Reading a Binder Interface on a HIRAN Domain, One Substitution at a Time

The target is a bacterial HIRAN domain-containing protein, and the sequence shown may be only one domain of it. The binder is a small protein of 63 residues built from three helices.

Target sequence: MAFWKKSSPVDESLPKTDRGSGSFDDYVGVLVPKNAKVTMRLANSDPFQDELAALAGEDPELLTTATPARTLDQERVDAPIEVRIFSGRRVSGPVGFVPRGLESLYDEAVRRLDGRGAKPRIPVAVVQTKHGYRLDLLMGQTK
Starting binder sequence: SLSPEELLLNNFEDTLNGSPGISDKRIQKVLDALLEDARAAGLDEKEVRRKAEEIIAAFKAAQ

Modelled complex:
């Protein structure tokens, strides 16, 4: 039995503007590029090292964002976005925040996934840096 | 044992390094947020900016 092709049907069925790019700013009004190099690293993860370490031990294919886009009221006051992660069917405690100034990019990505009927969840990866565990949103692999 | 300044700058550095392809416009927004936090913490905003600009320069050189 052969493996299915390396390029998924999702990649080829999407408009070119929805297939991966070199920048997450290119997501404005565009959904689901398939570019593994497009990531956004959460801020302020130092208090959450135990949670991140636990997530690092999980199956990485199970890890997606659990935090929805901000409501209109939250946008009005520029509320921070505290991120929690699904690991399969479990949800983590907080693991960090969308960097200040980048919240609209997060909101837009989640909202466009929802508007296309996709699960409004962004895949994530736990990484180790010289300053501890961090969490990267895989913005270029959203569906 | 990390000072408030060190924590803010480490977070800023990690954010940039984990966000390849970030535009100059967005780097400026992240920098503005850092400086706002530095001010709220009573830190020397001019010194924080100087160190943050060194981090930005190193980040761009590594791109």

How does the starting design sit? Helix 1 of the binder runs beside the target's T39 to N44 stretch and its K130, H131 and R134. There N10 rests against H131, N11 hydrogen-bonds to N44, and D14 pairs its charge with R134. At the end of the helix, the backbone of G18 hydrogen-bonds to T39, and S19 in the following loop reaches the backbone of R41. Helix 2 covers the target's R100 to L105, with R26 on L102 and L105, K29 on G101 and A33 on R100. Helix 3 makes none of the main contacts.

Structures and outcomes alike are computed, not measured: each verdict on binding comes from how a structure prediction model judged the interface. Each mutant below is compared with the best design so far.

1. Take T15I and G18Y together. In the binder, T15 packs on the target's P99, while the backbone of G18 hydrogen-bonds to T39. Is the mutant a worse binder than the best design so far? Yes, it is predicted to bind far worse, so the starting design stays in place. The model finds no pose it trusts, so new contacts can't be read. Tyrosine's bulk at a spot that held only glycine is a likely problem, but the pair doesn't show which substitution does the harm.

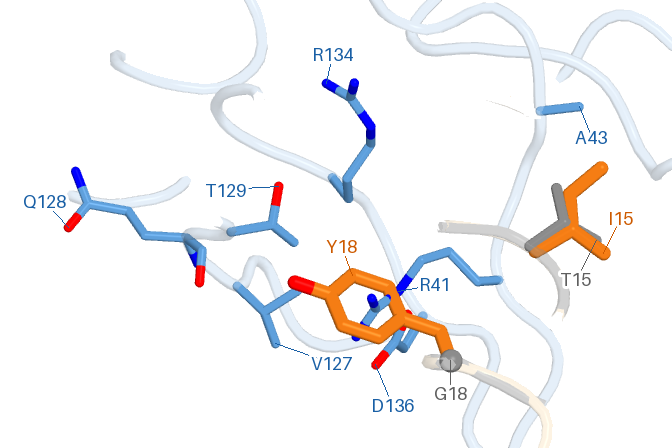
T15I and G18Y laid onto the earlier design's pose, with old side chains gray, new ones orange and target residues, including R41, A43 and R134, blue. These views use one predicted model apiece and draw its polar contacts as dashes; a bond that most other predictions lack is treated as absent in the text.

2. Now P20S in the loop and R26N in helix 2. P20 only grazes the target's K37 and T39; R26 forms a salt bridge with the target's D25 and packs on L102 and L105. How would you describe the impact on binding? Positive, most likely: the mutant is predicted to bind better and becomes the best design so far. The backbone of S20 now hydrogen-bonds with T39, while N26 keeps only L102. Proline's ring limits backbone hydrogen bonding, so serine may help here, but the two effects can't be separated.

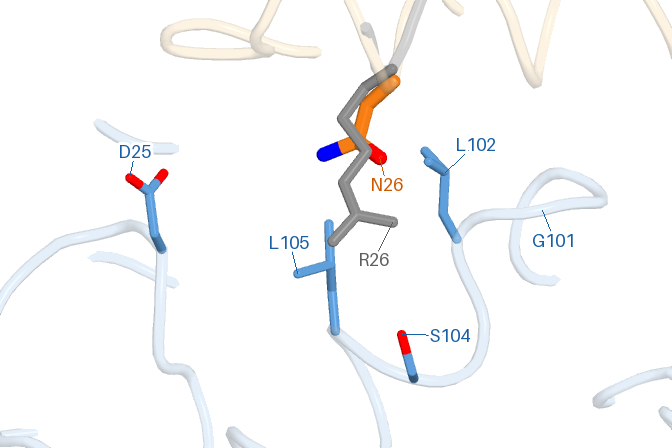
R26N in close-up, with the target's D25, L102 and L105 among the residues drawn.

3. Consider G18E with A33S. G18 still offers its backbone to the target's T39, and A33 sits against R100. Is this mutant worth pursuing for binding? No, it is predicted to bind far worse, and the best design so far is unchanged. Again no reliable pose emerges, so there are no new contacts to compare. A long, charged side chain in place of glycine probably fits poorly, though A33S could also contribute.

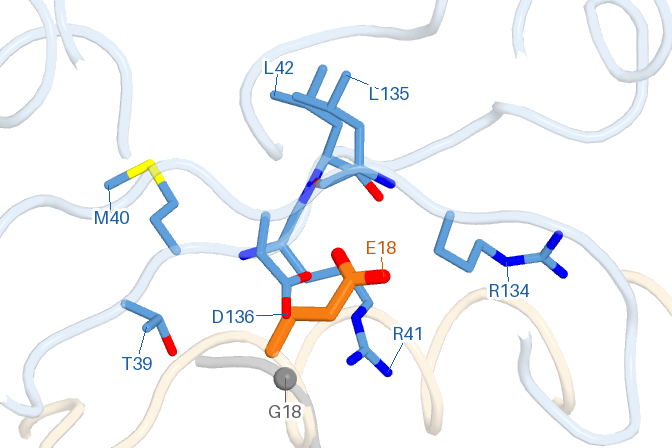
G18E laid onto the earlier design's pose, near the target's T39, R41 and R134.

4. What about D14L alone? D14 is busy: its backbone hydrogen-bonds to the target's R41, and its side chain hydrogen-bonds to H131, packs on it and forms a salt bridge with R134. Does the substitution leave the binder binding better or worse? Worse, and by a large margin in the prediction, so D14 stays. L14 still packs on H131, but the other contacts are gone, as is N11's hydrogen bond to N44; a new contact between N26 and L105 doesn't make up for them. The likely reason is that leucine has no charge to offer R134.

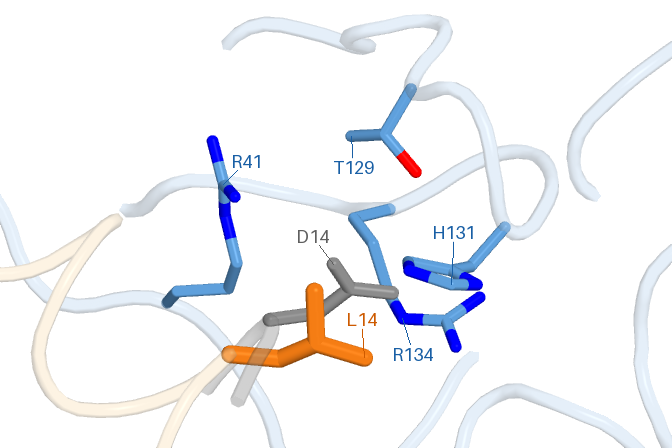
D14L in close-up, with the target's R41, T129, H131 and R134.

5. Near the start of helix 1, L7 lightly touches the target's D46. How would binding shift if the binder took on L7Y? It would probably not shift: the prediction is about equal, and the mutant is not carried forward. Y7 does gain a hydrogen bond to N44 and packs on D46. The contacts don't explain why these additions bring no predicted benefit.

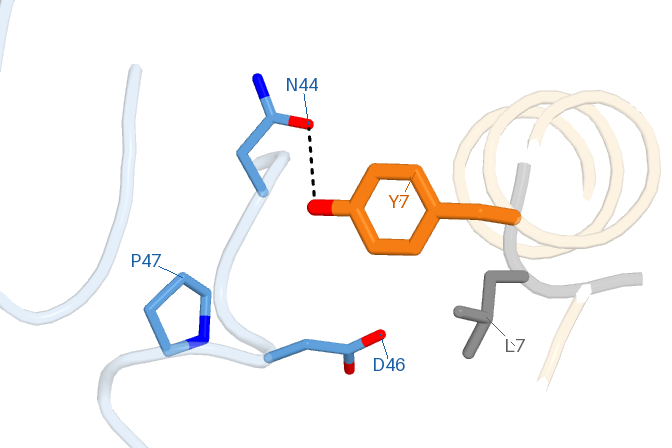
L7Y in close-up, with the target's N44, D46 and P47.

6. E54K lies in helix 3, where E54 has no steady contact with the target. Is the mutant a worse binder than the best design so far? No, it is predicted to bind better, and K54 is carried forward. Yet K54 has no steady target contact either. The contacts don't account for the gain, so it is best treated as an observation without a mechanism.

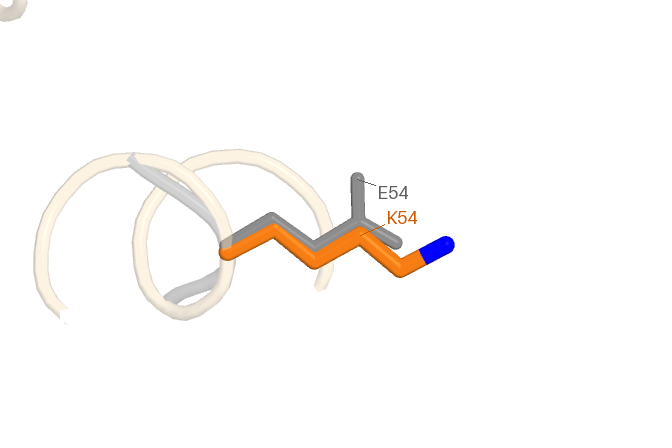
E54K in close-up, with no target residue near enough to be drawn.

7. Next comes E13Q. In the starting design E13 formed a salt bridge with the target's K130, but in the best design so far it only brushes K130 and H131. What is the impact of removing its charge? Negligible, most likely: predicted binding is about the same, and E13 is kept. Q13 still brushes H131. With so little contact at stake, the charge probably matters little here.

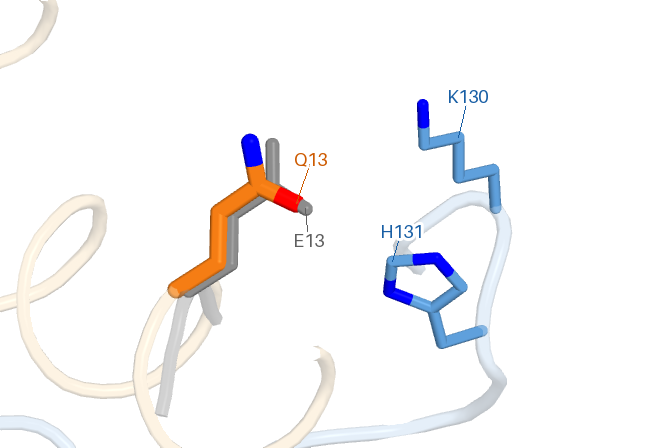
E13Q in close-up, with the target's K130 and H131.

8. Try N11Y. N11 packs on the target's N44 and hydrogen-bonds both to that residue and to its backbone. Is the mutant worth pursuing? No, it is predicted to bind far worse, so N11 remains. Y11 packs on N44 and D46 and hydrogen-bonds to D46, but the whole pose shifts. Tyrosine is much larger than asparagine, and making room for it may be what moves the binder.

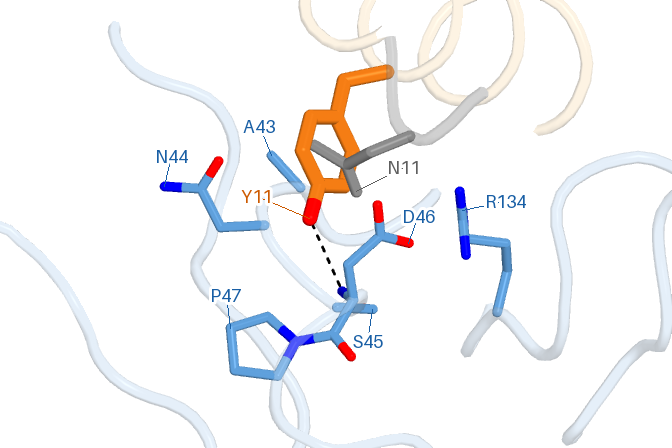
N11Y in close-up, with the target's A43, N44 and D46 among the residues drawn.

9. Two helix 1 substitutions come together, N10D and N17I. N10 packs on the target's H131, and N17 only skims R41. Is binding left better or worse? Far worse, the model predicts, and neither change is kept. D10 still packs on H131, while I17 has no steady contact. Nearby, N11 loses its hydrogen bond to the backbone of N44, and D14 loses its hydrogen bonds to R41 and H131. Those losses fit the weaker prediction, but the pair doesn't reveal which substitution causes them.

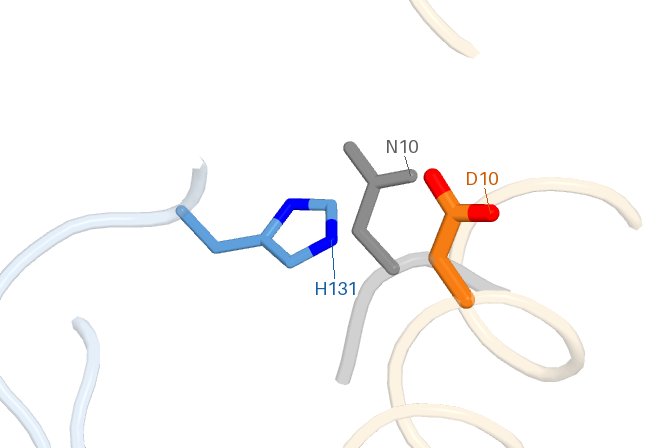
N10D in close-up, with the target's H131.

10. At the same position, N10K stands alone. N10 again begins packed on H131. How would binding shift? It would likely weaken, plainly though not as drastically as in the previous mutant, so N10 stays. K10 gains a salt bridge with the target's D46 and still packs on H131, but the same hydrogen bonds of N11 and D14 disappear. Lysine also comes close to R134, and repulsion between like charges may be part of the cost.

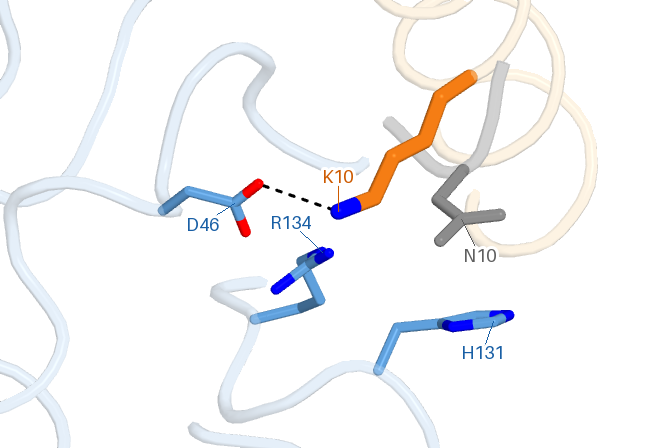
N10K in close-up, with the target's D46, H131 and R134.

11. Return to position 14 with D14Y. As before, D14 has its salt bridge with R134, its contacts with H131 and its backbone bond to R41. Is the mutant a worse binder? Yes, it is predicted to be far worse, and D14 is retained. Y14 finds plenty to touch: it packs on R41, A43 and R134 and hydrogen-bonds to the backbone of N44 and S45. Still, the pose shifts and N10 leaves H131. As with leucine, the missing negative charge is a likely reason.

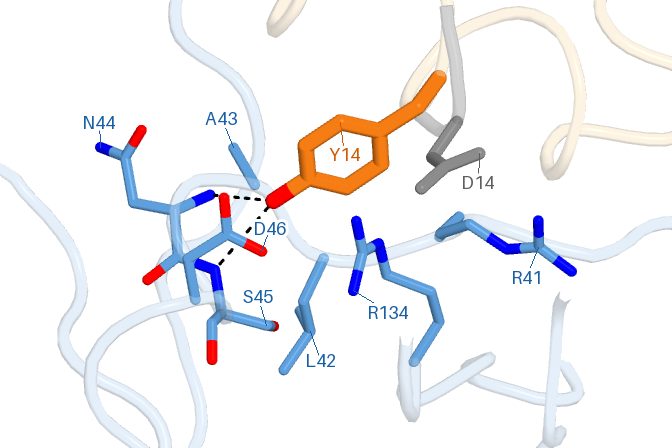
D14Y in close-up, with the target's R41, A43, N44 and R134 among the residues drawn.

12. G18A is the smallest side chain that could replace this glycine, and it is tested alone. G18's backbone hydrogen-bonds to the target's T39. How would you describe the impact? Negative, most likely, and large: the mutant is predicted to bind far worse, so G18 stays. No dependable pose is found. Since one added methyl group is enough, the spot probably either lacks room for a side chain or needs glycine's backbone freedom.

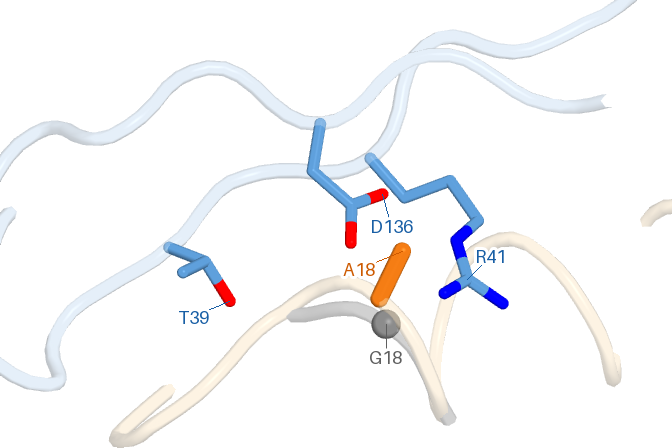
G18A laid onto the earlier design's pose, with the target's T39, R41 and D136.

13. Position 11 comes up again, now with N11D. N11 packs on N44 and hydrogen-bonds to it and to its backbone. Is the mutant worth pursuing? Yes, it is predicted to bind better, and D11 is carried forward. D11 keeps the bond to the backbone of N44, gives up the other, and packs on A43. Aspartate is about asparagine's size, so it should fit, and its negative charge may suit a neighborhood that includes the target's R41 and R134.

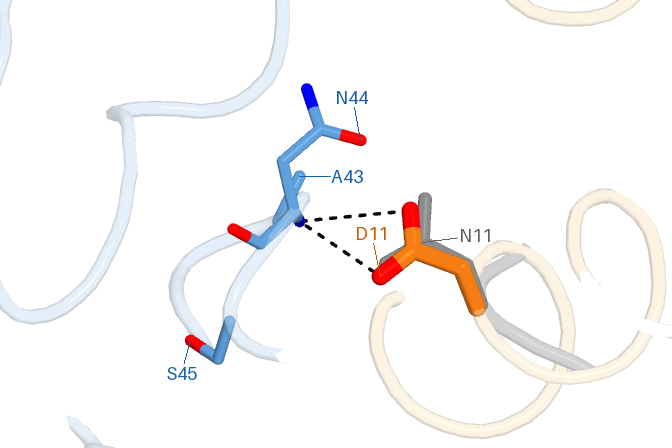
N11D in close-up, with the target's A43, N44 and S45.

14. L7 is also tried as L7M. L7 makes only light contact with D46. Does the substitution leave binding better or worse? Neither; predicted binding looks about equal, and L7 is kept. M7 has no steady target contact, and the salt bridge between the binder's E36 and the target's R100 is lost as well. Position 7 had little contact to lose, which probably explains its tolerance.

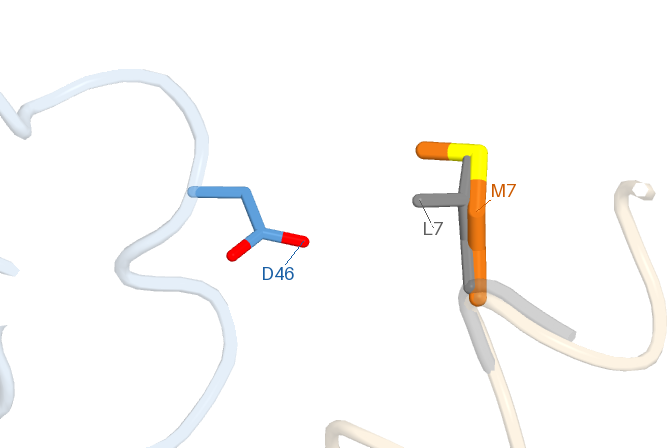
L7M in close-up, with the target's D46.

15. In helix 2, N26E and A33D arrive together. N26 packs on the target's L102, and A33 on R100. How would binding shift? It would likely weaken, by a large amount, so both original residues stay. No trustworthy pose results, and the contacts can't assign blame. One possibility is that a charged glutamate sits poorly against greasy L102, but A33D may matter as much.

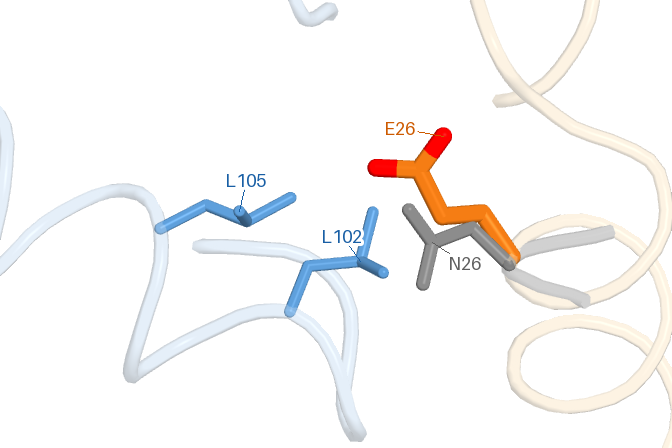
N26E laid onto the earlier design's pose, with the target's L102 and L105.

16. Last, the loop takes on S19N and S20P. S19 hydrogen-bonds to the backbone of the target's R41, and the backbone of S20 hydrogen-bonds with T39. Is the mutant a worse binder? No, it is predicted to bind about the same, and the best design so far stands. N19 packs on M40, P20 merely grazes K37 and T39, and the E36 to R100 salt bridge is lost. The backbone of G18 now bonds with that of R41, which may offset some of what is missing.

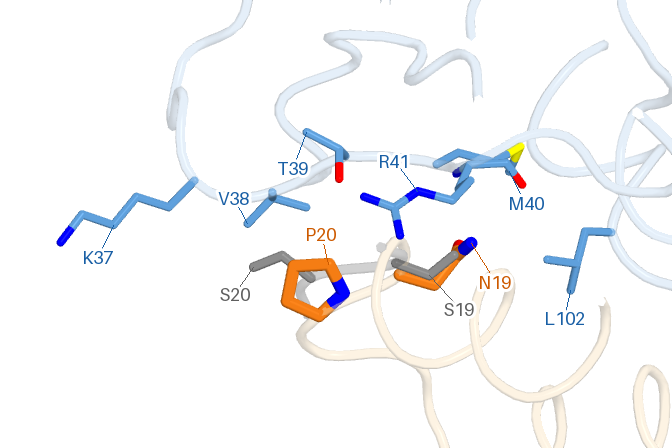
S19N and S20P in close-up, with the target's K37, T39, M40 and R41 among the residues drawn.

The overall best is therefore the N11D mutant, which also carries P20S, R26N and E54K. It is predicted to bind far better than the starting design, with an interface the model is confident about.

Final binder sequence: SLSPEELLLNDFEDTLNGSSGISDKNIQKVLDALLEDARAAGLDEKEVRRKAEKIIAAFKAAQ

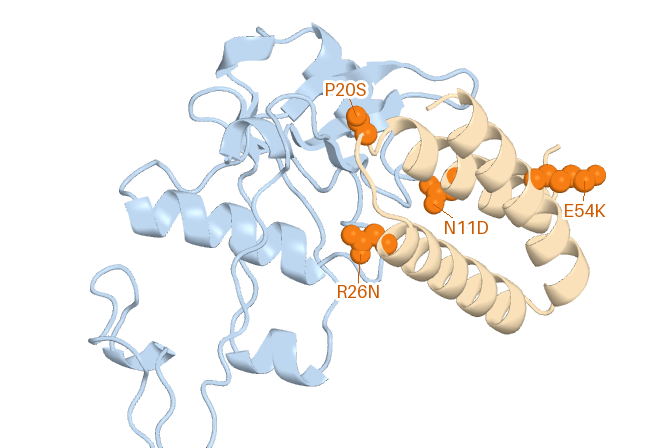
The whole final complex, with the target pale blue, the binder pale orange and the side chains that differ from the start shown as orange spheres.

What does this target want from a binder? The predictions favor a helix laid along T39 to N44 and H131 to R134, with a few positions held tightly. Position 14 wants aspartate, facing R134 and H131; leucine and tyrosine both fail there, even when they find other contacts. Position 18 wants glycine, since alanine alone is enough to spoil the prediction. Position 11 favors a short polar side chain, aspartate over asparagine, and tyrosine is too much. Position 10 favors neutral asparagine against H131: lysine does worse, while aspartate was tried only alongside N17I.

Elsewhere the lessons are softer. The loop at 19 and 20 can hydrogen-bond to R41 and T39, but it tolerated asparagine and proline together. In helix 2, N26 and A33 rest on L102 and R100, and adding acid at both is best avoided, though neither was tested alone. Positions 7 and 13 appear forgiving. Lysine at 54 is favored for reasons the contacts don't show. Above all, new contacts are no guarantee of a better prediction: several mutants gained them while disturbing the ones that seem to matter.